Changing a nanobody against a DUF3253 domain-containing protein

The target is a DUF3253 domain-containing protein from leotiomyceta: MEEPRDILYSHLSNLLNTREYPKTICPSEVARALSRSDLDLLHAESWRDTMPSIRELVWAMRDAGEVEILQKGEVLENDVGLEQIKGPIRARKTQP

The starting nanobody, numbered sequentially along the chain: EVQLVESGGGLVQAGGSLRLSCVASGITEPRYNNAWYRQPPGNERDWVATIYSTYVFYADSVKGRFTVSRDNAKNTLYLQMNSLEPEDTATYYCWDSIYGIWGQGTLVTVSS

Structure prediction before any mutation:
Amino acid sequence: MEEPRDILYSHLSNLLNTREYPKTICPSEVARALSRSDLDLLHAESWRDTMPSIRELVWAMRDAGEVEILQKGEVLENDVGLEQIKGPIRARKTQP
Amino acid sequence: EVQLVESGGGLVQAGGSLRLSCVASGITEPRYNNAWYRQPPGNERDWVATIYSTYVFYADSVKGRFTVSRDNAKNTLYLQMNSLEPEDTATYYCWDSIYGIWGQGTLVTVSS
């Protein structure tokens, strides 16, 4: 683990891998799982400070085909950008 | 407004190399995630690679041949394509997943 963002990727990947398809996760579950030392490495005062970075990671993983993003139970089209959405989202690991 | 402009496409023989560039304008913080996609003639757009921070994810078909890099000072994303094959022929697009924006595309033709 060489970069602070590896912390987020590890937590997010672990949660996605353990959540049984078709169940979803909320990005805040990743943020709330961070330890004090995790937050220090990320230069975050609270778990809430990590939310923008986690959302960006989710979008990057969607582009890579590792996750799908849902809003109100519907999978978002792959051409929907992070800044184009309003309201809460959920994510789940894609099926091969 | 945010715009993405690709360049560097062209005709190359199989086994050759090309470097594509994608310049972003209208952004204030050059730390957004970017990806390369490609659309072969008559086919759907396929994911090629994504950069997130220092991590780069590659489609299996390009691993070991393509390399993504980013120059944040110039807001430029690069795709170095080596050992090109006729199957790499496509229009290559830069994608910003934060803004939901595509570039115009740059055509790469690999001849046998």

Every structure and binding effect described here is a computed prediction, and none has been measured.

We begin with I98→W, in the nanobody's CDR3. I98 lies against the target's E56, L82 and E83, and its backbone hydrogen-bonds to the last two. Predicted affinity is far lower with tryptophan, and the model finds no convincing way to dock the nanobody. The large ring probably cannot fit where those backbones meet. The starting sequence remains the parent, the best design so far, on which the next change is made.

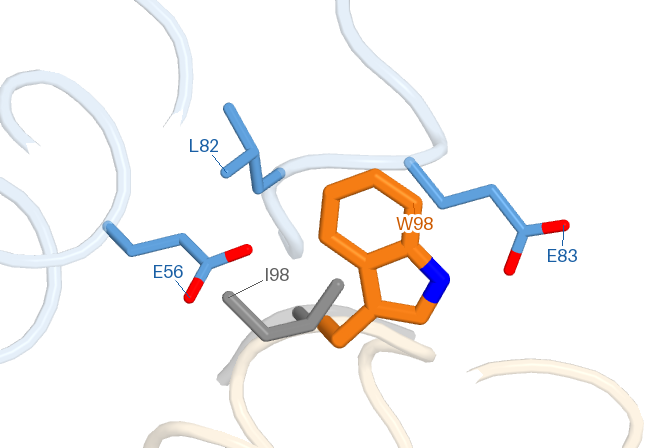
I98→W beside target E56, L82 and E83, with the old side chain gray, the new one orange and target residues blue. Only one of the repeated predictions is pictured each time, with dashes for its possible hydrogen bonds; the discussion ignores those that don't recur across predictions.

One position along is Y99→K, where the tyrosine rests on the target's E83. This design scores far above the parent. Lysine keeps that contact, adds a salt bridge to E83 and makes a backbone hydrogen bond to target Q84, although the nanobody's W47 loses its bond to the backbone of target D63. A positive charge beside a glutamate is the likely advantage, and we carry K99 forward.

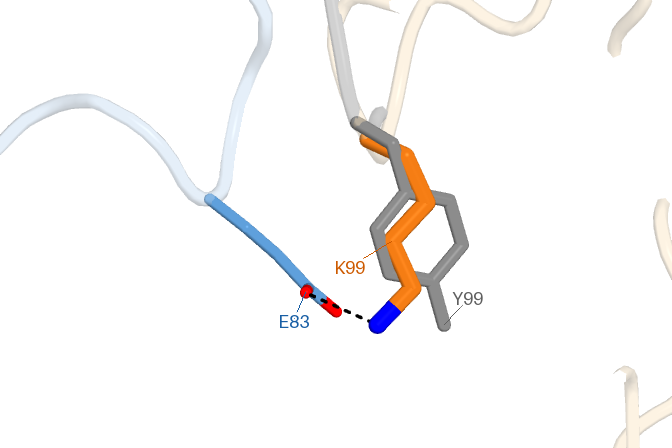
Y99→K with target E83.

In CDR2, Y52→F removes a single hydroxyl. The tyrosine touches target R5, E56, L57 and A60, and hydrogen-bonds to the backbone of the target's S53. The predicted effect is negative. Phenylalanine keeps three of those neighbours but loses R5 and the hydrogen bond, which suggests that the hydroxyl helps anchor the ring. Tyrosine stays.

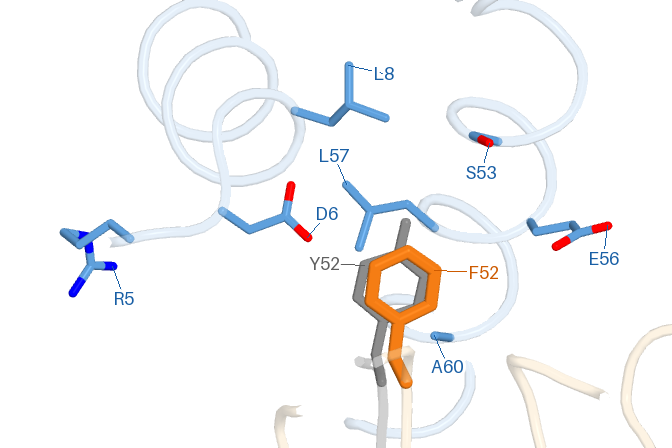
Y52→F among target R5, D6, L8, S53, E56, L57 and A60.

The next design pairs two changes, Y32→I + Y55→I. In CDR1, Y32 sits against target R5, while Y55 in CDR2 lies on target D6 and Y9. Together they give higher predicted affinity. I32 keeps R5 and also reaches target E56, and I55 touches the same residues as before. Smaller hydrophobic side chains may fit these helical surfaces more snugly, but we cannot assign the gain to either one. Both pass into the new parent.

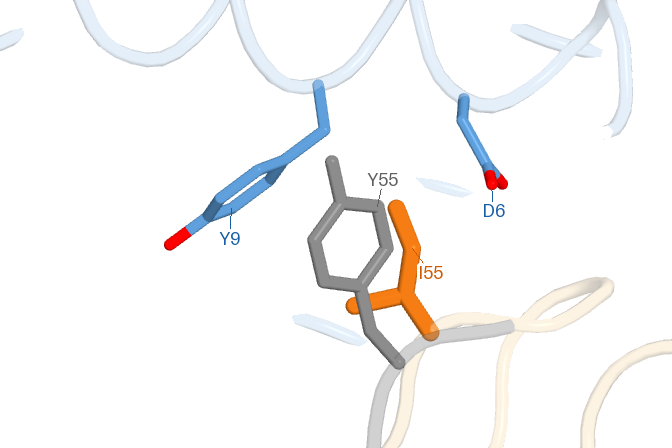
Y55→I with target D6 and Y9.

Now take V56→T, at a CDR2 position with no consistent contact with the target. The design scores about level with the parent. Threonine makes no lasting contact either, so a swap between similar shapes probably goes unnoticed by the interface. We keep valine.

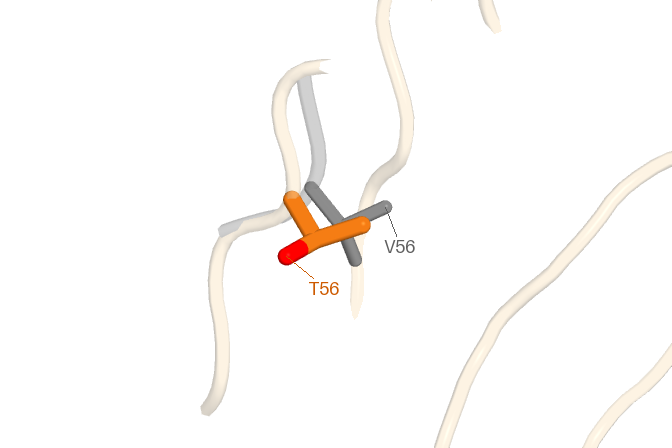
V56→T, with no target residue near enough to draw.

In CDR1 we have N33→F. The asparagine nestles against target E56 and hydrogen-bonds to its backbone. Here the predicted effect is strongly negative, and no reliable complex emerges. A phenyl ring cannot supply that bond and is probably too big for a spot so close to the helix. N33 is retained.

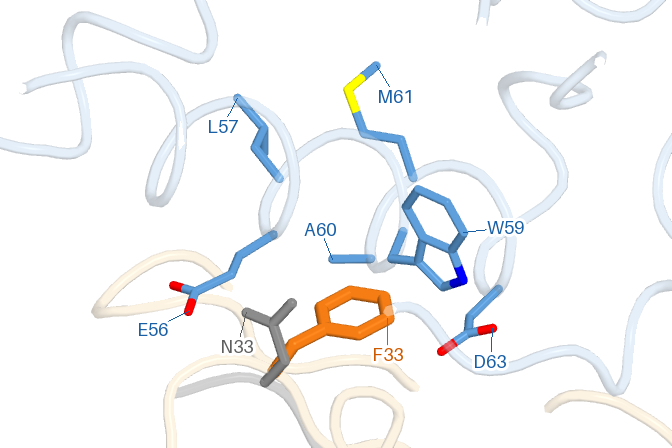
N33→F, with the variant laid onto the parent's pose, near target E56, L57, W59, A60, M61 and D63.

I55→H + S97→W alters two loops at once. I55 contacts target D6 and Y9, while S97 in CDR3 hydrogen-bonds to target D63 and pairs its backbone with that of target L82. The pair scores far below the parent, with no dependable placement on the target. Tryptophan in place of a small serine could well cause crowding, but histidine may also contribute, and this design cannot separate them. Neither is kept.

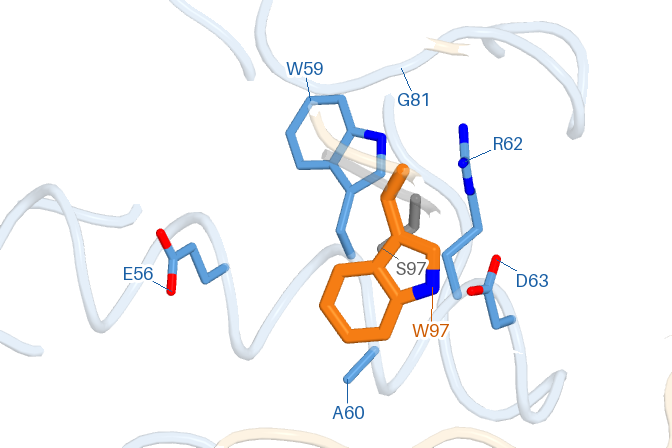
S97→W with target E56, W59, A60, R62, D63 and G81.

With K99→I we return to the lysine that lies along target E83, forms a salt bridge with it and makes a backbone hydrogen bond to target Q84. Predicted affinity is much lower, and the binding arrangement becomes uncertain. Losing the charge is probably only part of the reason, since uncharged tyrosine did support a complex. Isoleucine branches close to the backbone and may also fit this stretch of loop poorly. Lysine stays.

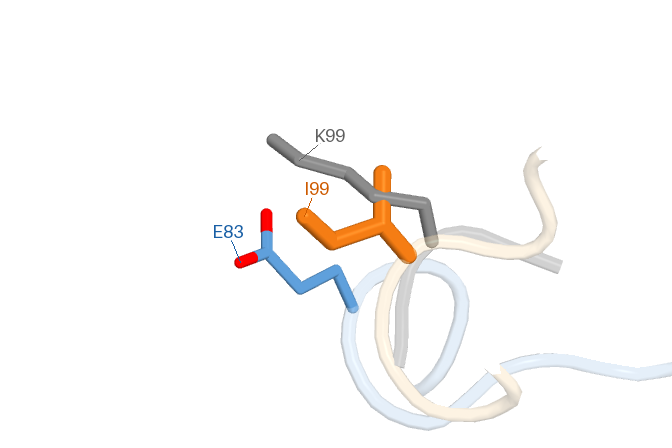
K99→I next to target E83.

Its neighbour is the site of G100→P. This glycine only grazes target G81 and Q84. The predicted effect is large and negative. Proline just brushes target E83, and the whole nanobody shifts. In CDR2, its S53 gains contact with target R5 and a hydrogen bond to D6, and its F57 reaches target L57. But its N33 loses the bond to target E56, and its T50 and Y52 both leave target A60. The likely cause is that proline restricts a backbone that needs glycine's freedom, so G100 remains.

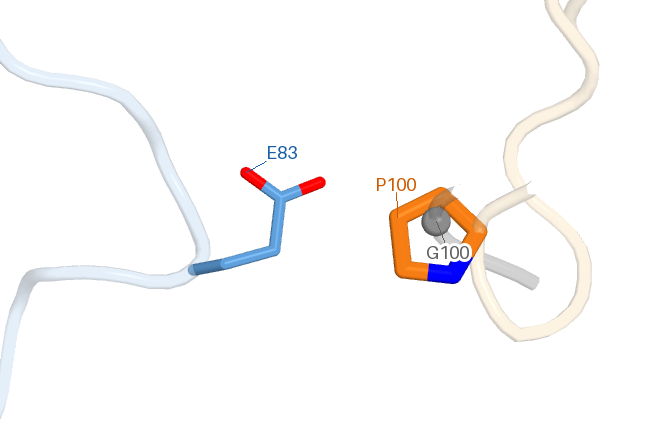
G100→P near target E83, with the old binder laid onto the new pose.

S97→F changes, on its own, the serine that bonds to target D63 and to the backbone of L82. It scores far below the parent and yields no trustworthy complex. So an aromatic ring here is enough to disrupt the prediction without any change at nanobody position 55. The space probably suits only a small residue, which also fits the tryptophan result. We stay with serine.

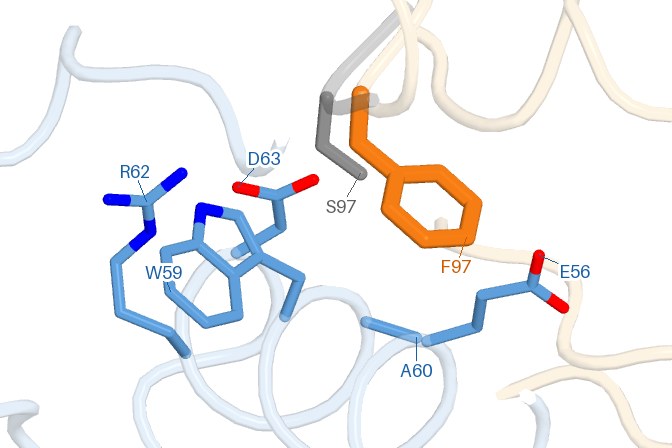
S97→F, with the variant laid onto the parent's pose, near target E56, W59, A60, R62 and D63.

Back in CDR2, consider T54→I. The threonine touches target E3 and hydrogen-bonds to target D6. With isoleucine, predicted affinity is far lower. The new side chain makes only glancing contact with either residue. Two acidic neighbours plausibly favor a hydroxyl over a hydrocarbon that cannot bond to them, and T54 is kept.

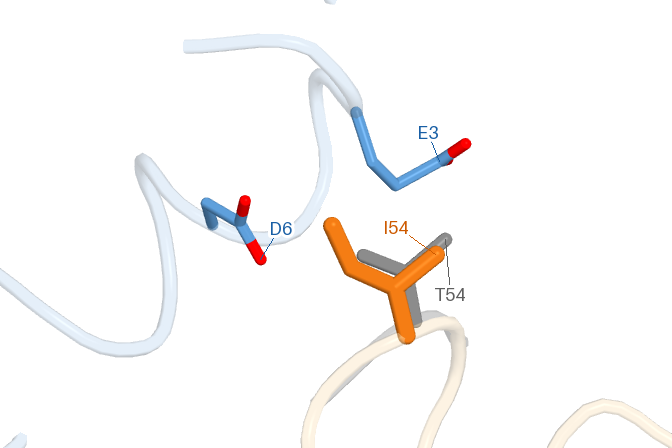
T54→I with target E3 and D6.

A35→Y comes at the end of CDR1, where alanine is only just in reach of target D63. The predicted effect is strongly negative, leaving the model unsure where the nanobody sits. A light contact need not mean spare room, and tyrosine probably collides with the target helix or with nearby nanobody residues. Alanine remains.

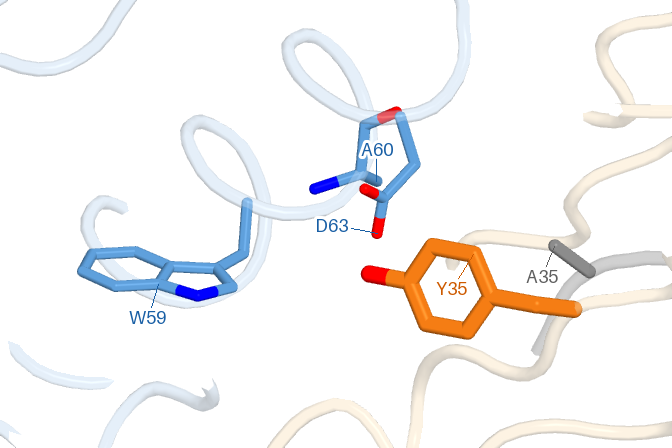
A35→Y near target W59, A60 and D63.

F57→G removes a CDR2 side chain that spans target Y9, A64 and E66. The design falls far below the parent, and no well-defined complex is predicted. Glycine offers nothing to cover that hydrophobic surface and may also loosen the nanobody's backbone. The phenylalanine stays.

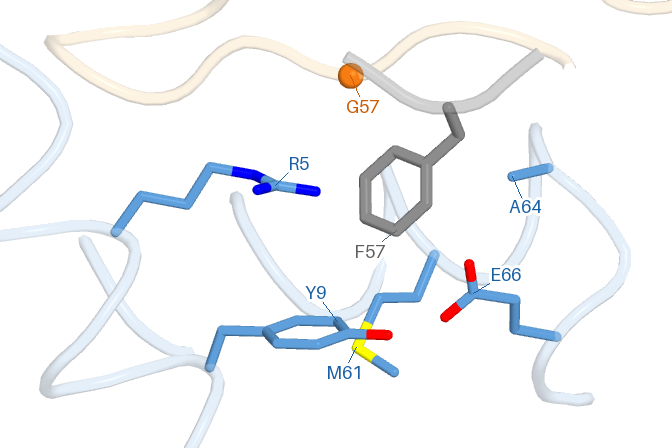
F57→G with target R5, Y9, M61, A64 and E66.

At the start of CDR2 is T50→F, where threonine sits against target A60. Predicted affinity is much lower, without a credible docked structure. Alanine is so short that the target's helix comes close to the nanobody here, probably too close for a ring. The parent is unchanged.

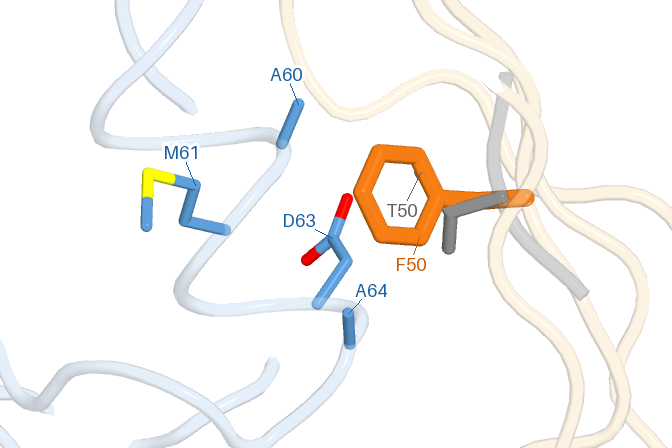
T50→F with target A60, M61, D63 and A64.

T50→V replaces that same threonine on target A60, trading its hydroxyl for a methyl. This design scores above the parent. Valine touches target D63 and A64 as well as A60. Elsewhere, the nanobody's framework Y37 gains a hydrogen bond to D63, its Y52 gains contact with target R5, and its G100 makes a backbone hydrogen bond to target Q84. Taken with the phenylalanine result, this suggests that the two alanines suit a hydrophobic partner of about threonine's size. V50 is carried forward.

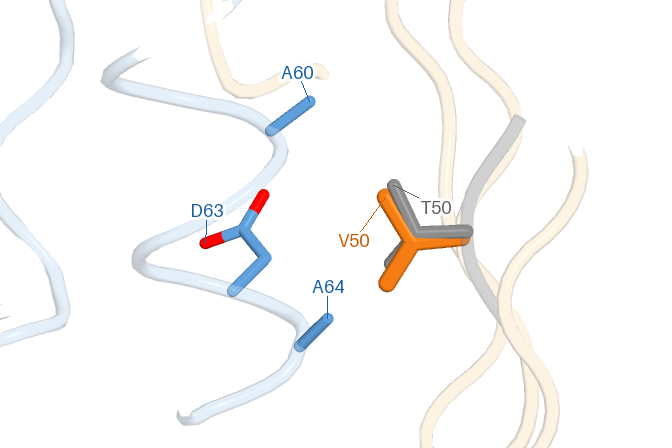
T50→V with target A60, D63 and A64.

Next comes S53→P in the nanobody's CDR2, where serine contacts target R5. The predicted effect is negative. Proline still touches R5, but the neighbouring Y52 no longer does. Its rigid ring may bend the loop enough to disturb that tyrosine, and the change is dropped.

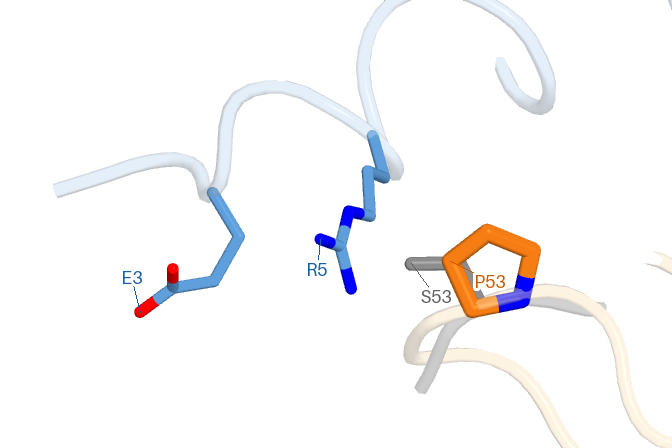
Nanobody S53→P with target E3 and R5.

S53→F puts an aromatic ring in place of the same serine beside target R5. Predicted affinity is higher. Phenylalanine lies against R5, and the nanobody's I55 now reaches that arginine too. A flat ring can cover an arginine's long side chain and interact favorably with its charge, without constraining the backbone as proline does, which may explain the difference. This becomes the parent.

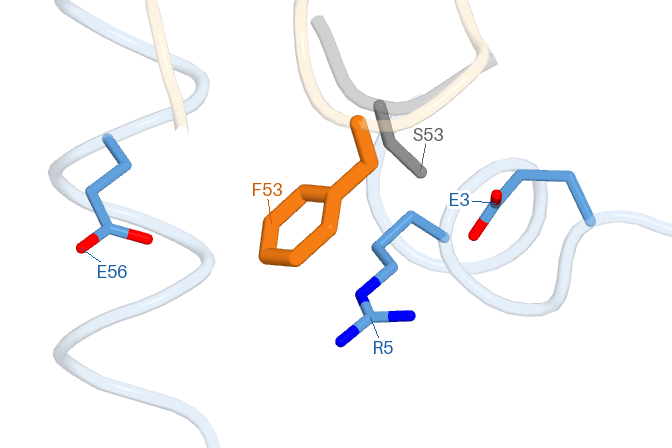
Nanobody S53→F with target E3, R5 and E56.

G100→V changes the CDR3 glycine whose backbone now hydrogen-bonds to target Q84. The design scores far below the parent, and its position on the target cannot be predicted with confidence. As with proline, the loop probably needs a shape or a closeness of approach that glycine allows and valine does not. We keep glycine.

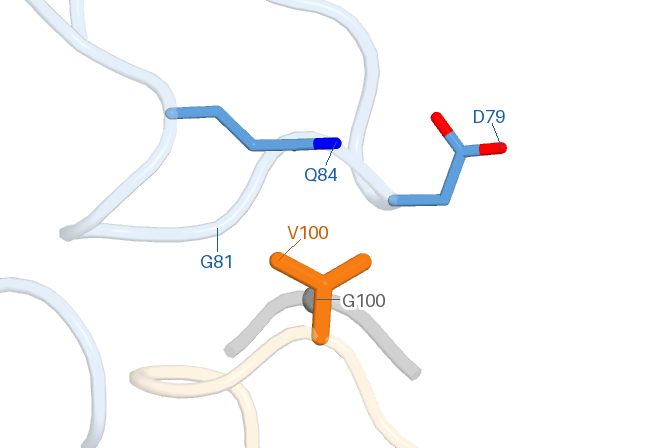
G100→V with target D79, G81 and Q84.

The best design overall carries Y32→I + T50→V + S53→F + Y55→I + Y99→K. Its predicted affinity is far higher than that of the starting nanobody, and its interface is modelled with confidence.

Its sequence is: EVQLVESGGGLVQAGGSLRLSCVASGITEPRINNAWYRQPPGNERDWVAVIYFTIVFYADSVKGRFTVSRDNAKNTLYLQMNSLEPEDTATYYCWDSIKGIWGQGTLVTVSS

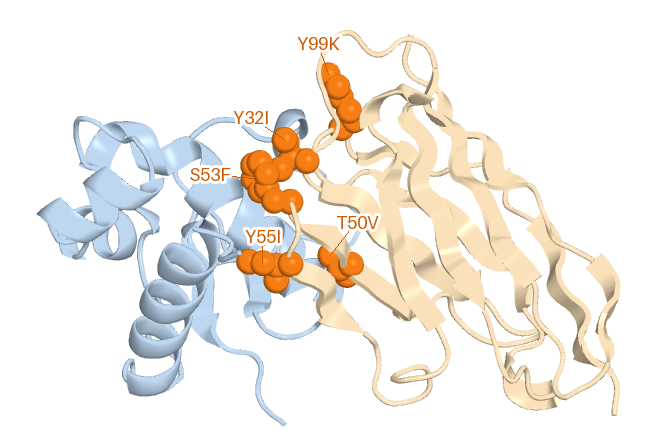
The whole final complex, with the target pale blue, the nanobody pale orange and the side chains that differ from the start as orange spheres.

So what does this target want? The predictions favor a CDR3 whose backbone pairs with target L82, E83 and Q84, with small S97, compact hydrophobic I98, positively charged K99 facing E83, and flexible G100. Along the target helix from E56 to A64, they favor a small hydrogen-bonding N33, a small A35 and a compact hydrophobic V50, together with the ring and hydroxyl of Y52 and the broad aromatic face of F57. The nanobody's Y37 and W95 also hydrogen-bond to target D63, and its W47 covers D63 and A64, though these three were never varied.

Near the target's N-terminus, the predictions favor an aromatic F53 against R5 and a polar T54 by acidic E3 and D6. Isoleucines at nanobody positions 32 and 55 are supported only as a pair. On the nanobody, the predictions argue against large rings at 33, 35, 50, 97 and 98, proline at 53, isoleucine at 54 or 99, and proline or valine at 100. They also argue against stripping Y52 of its hydroxyl or F57 of its ring.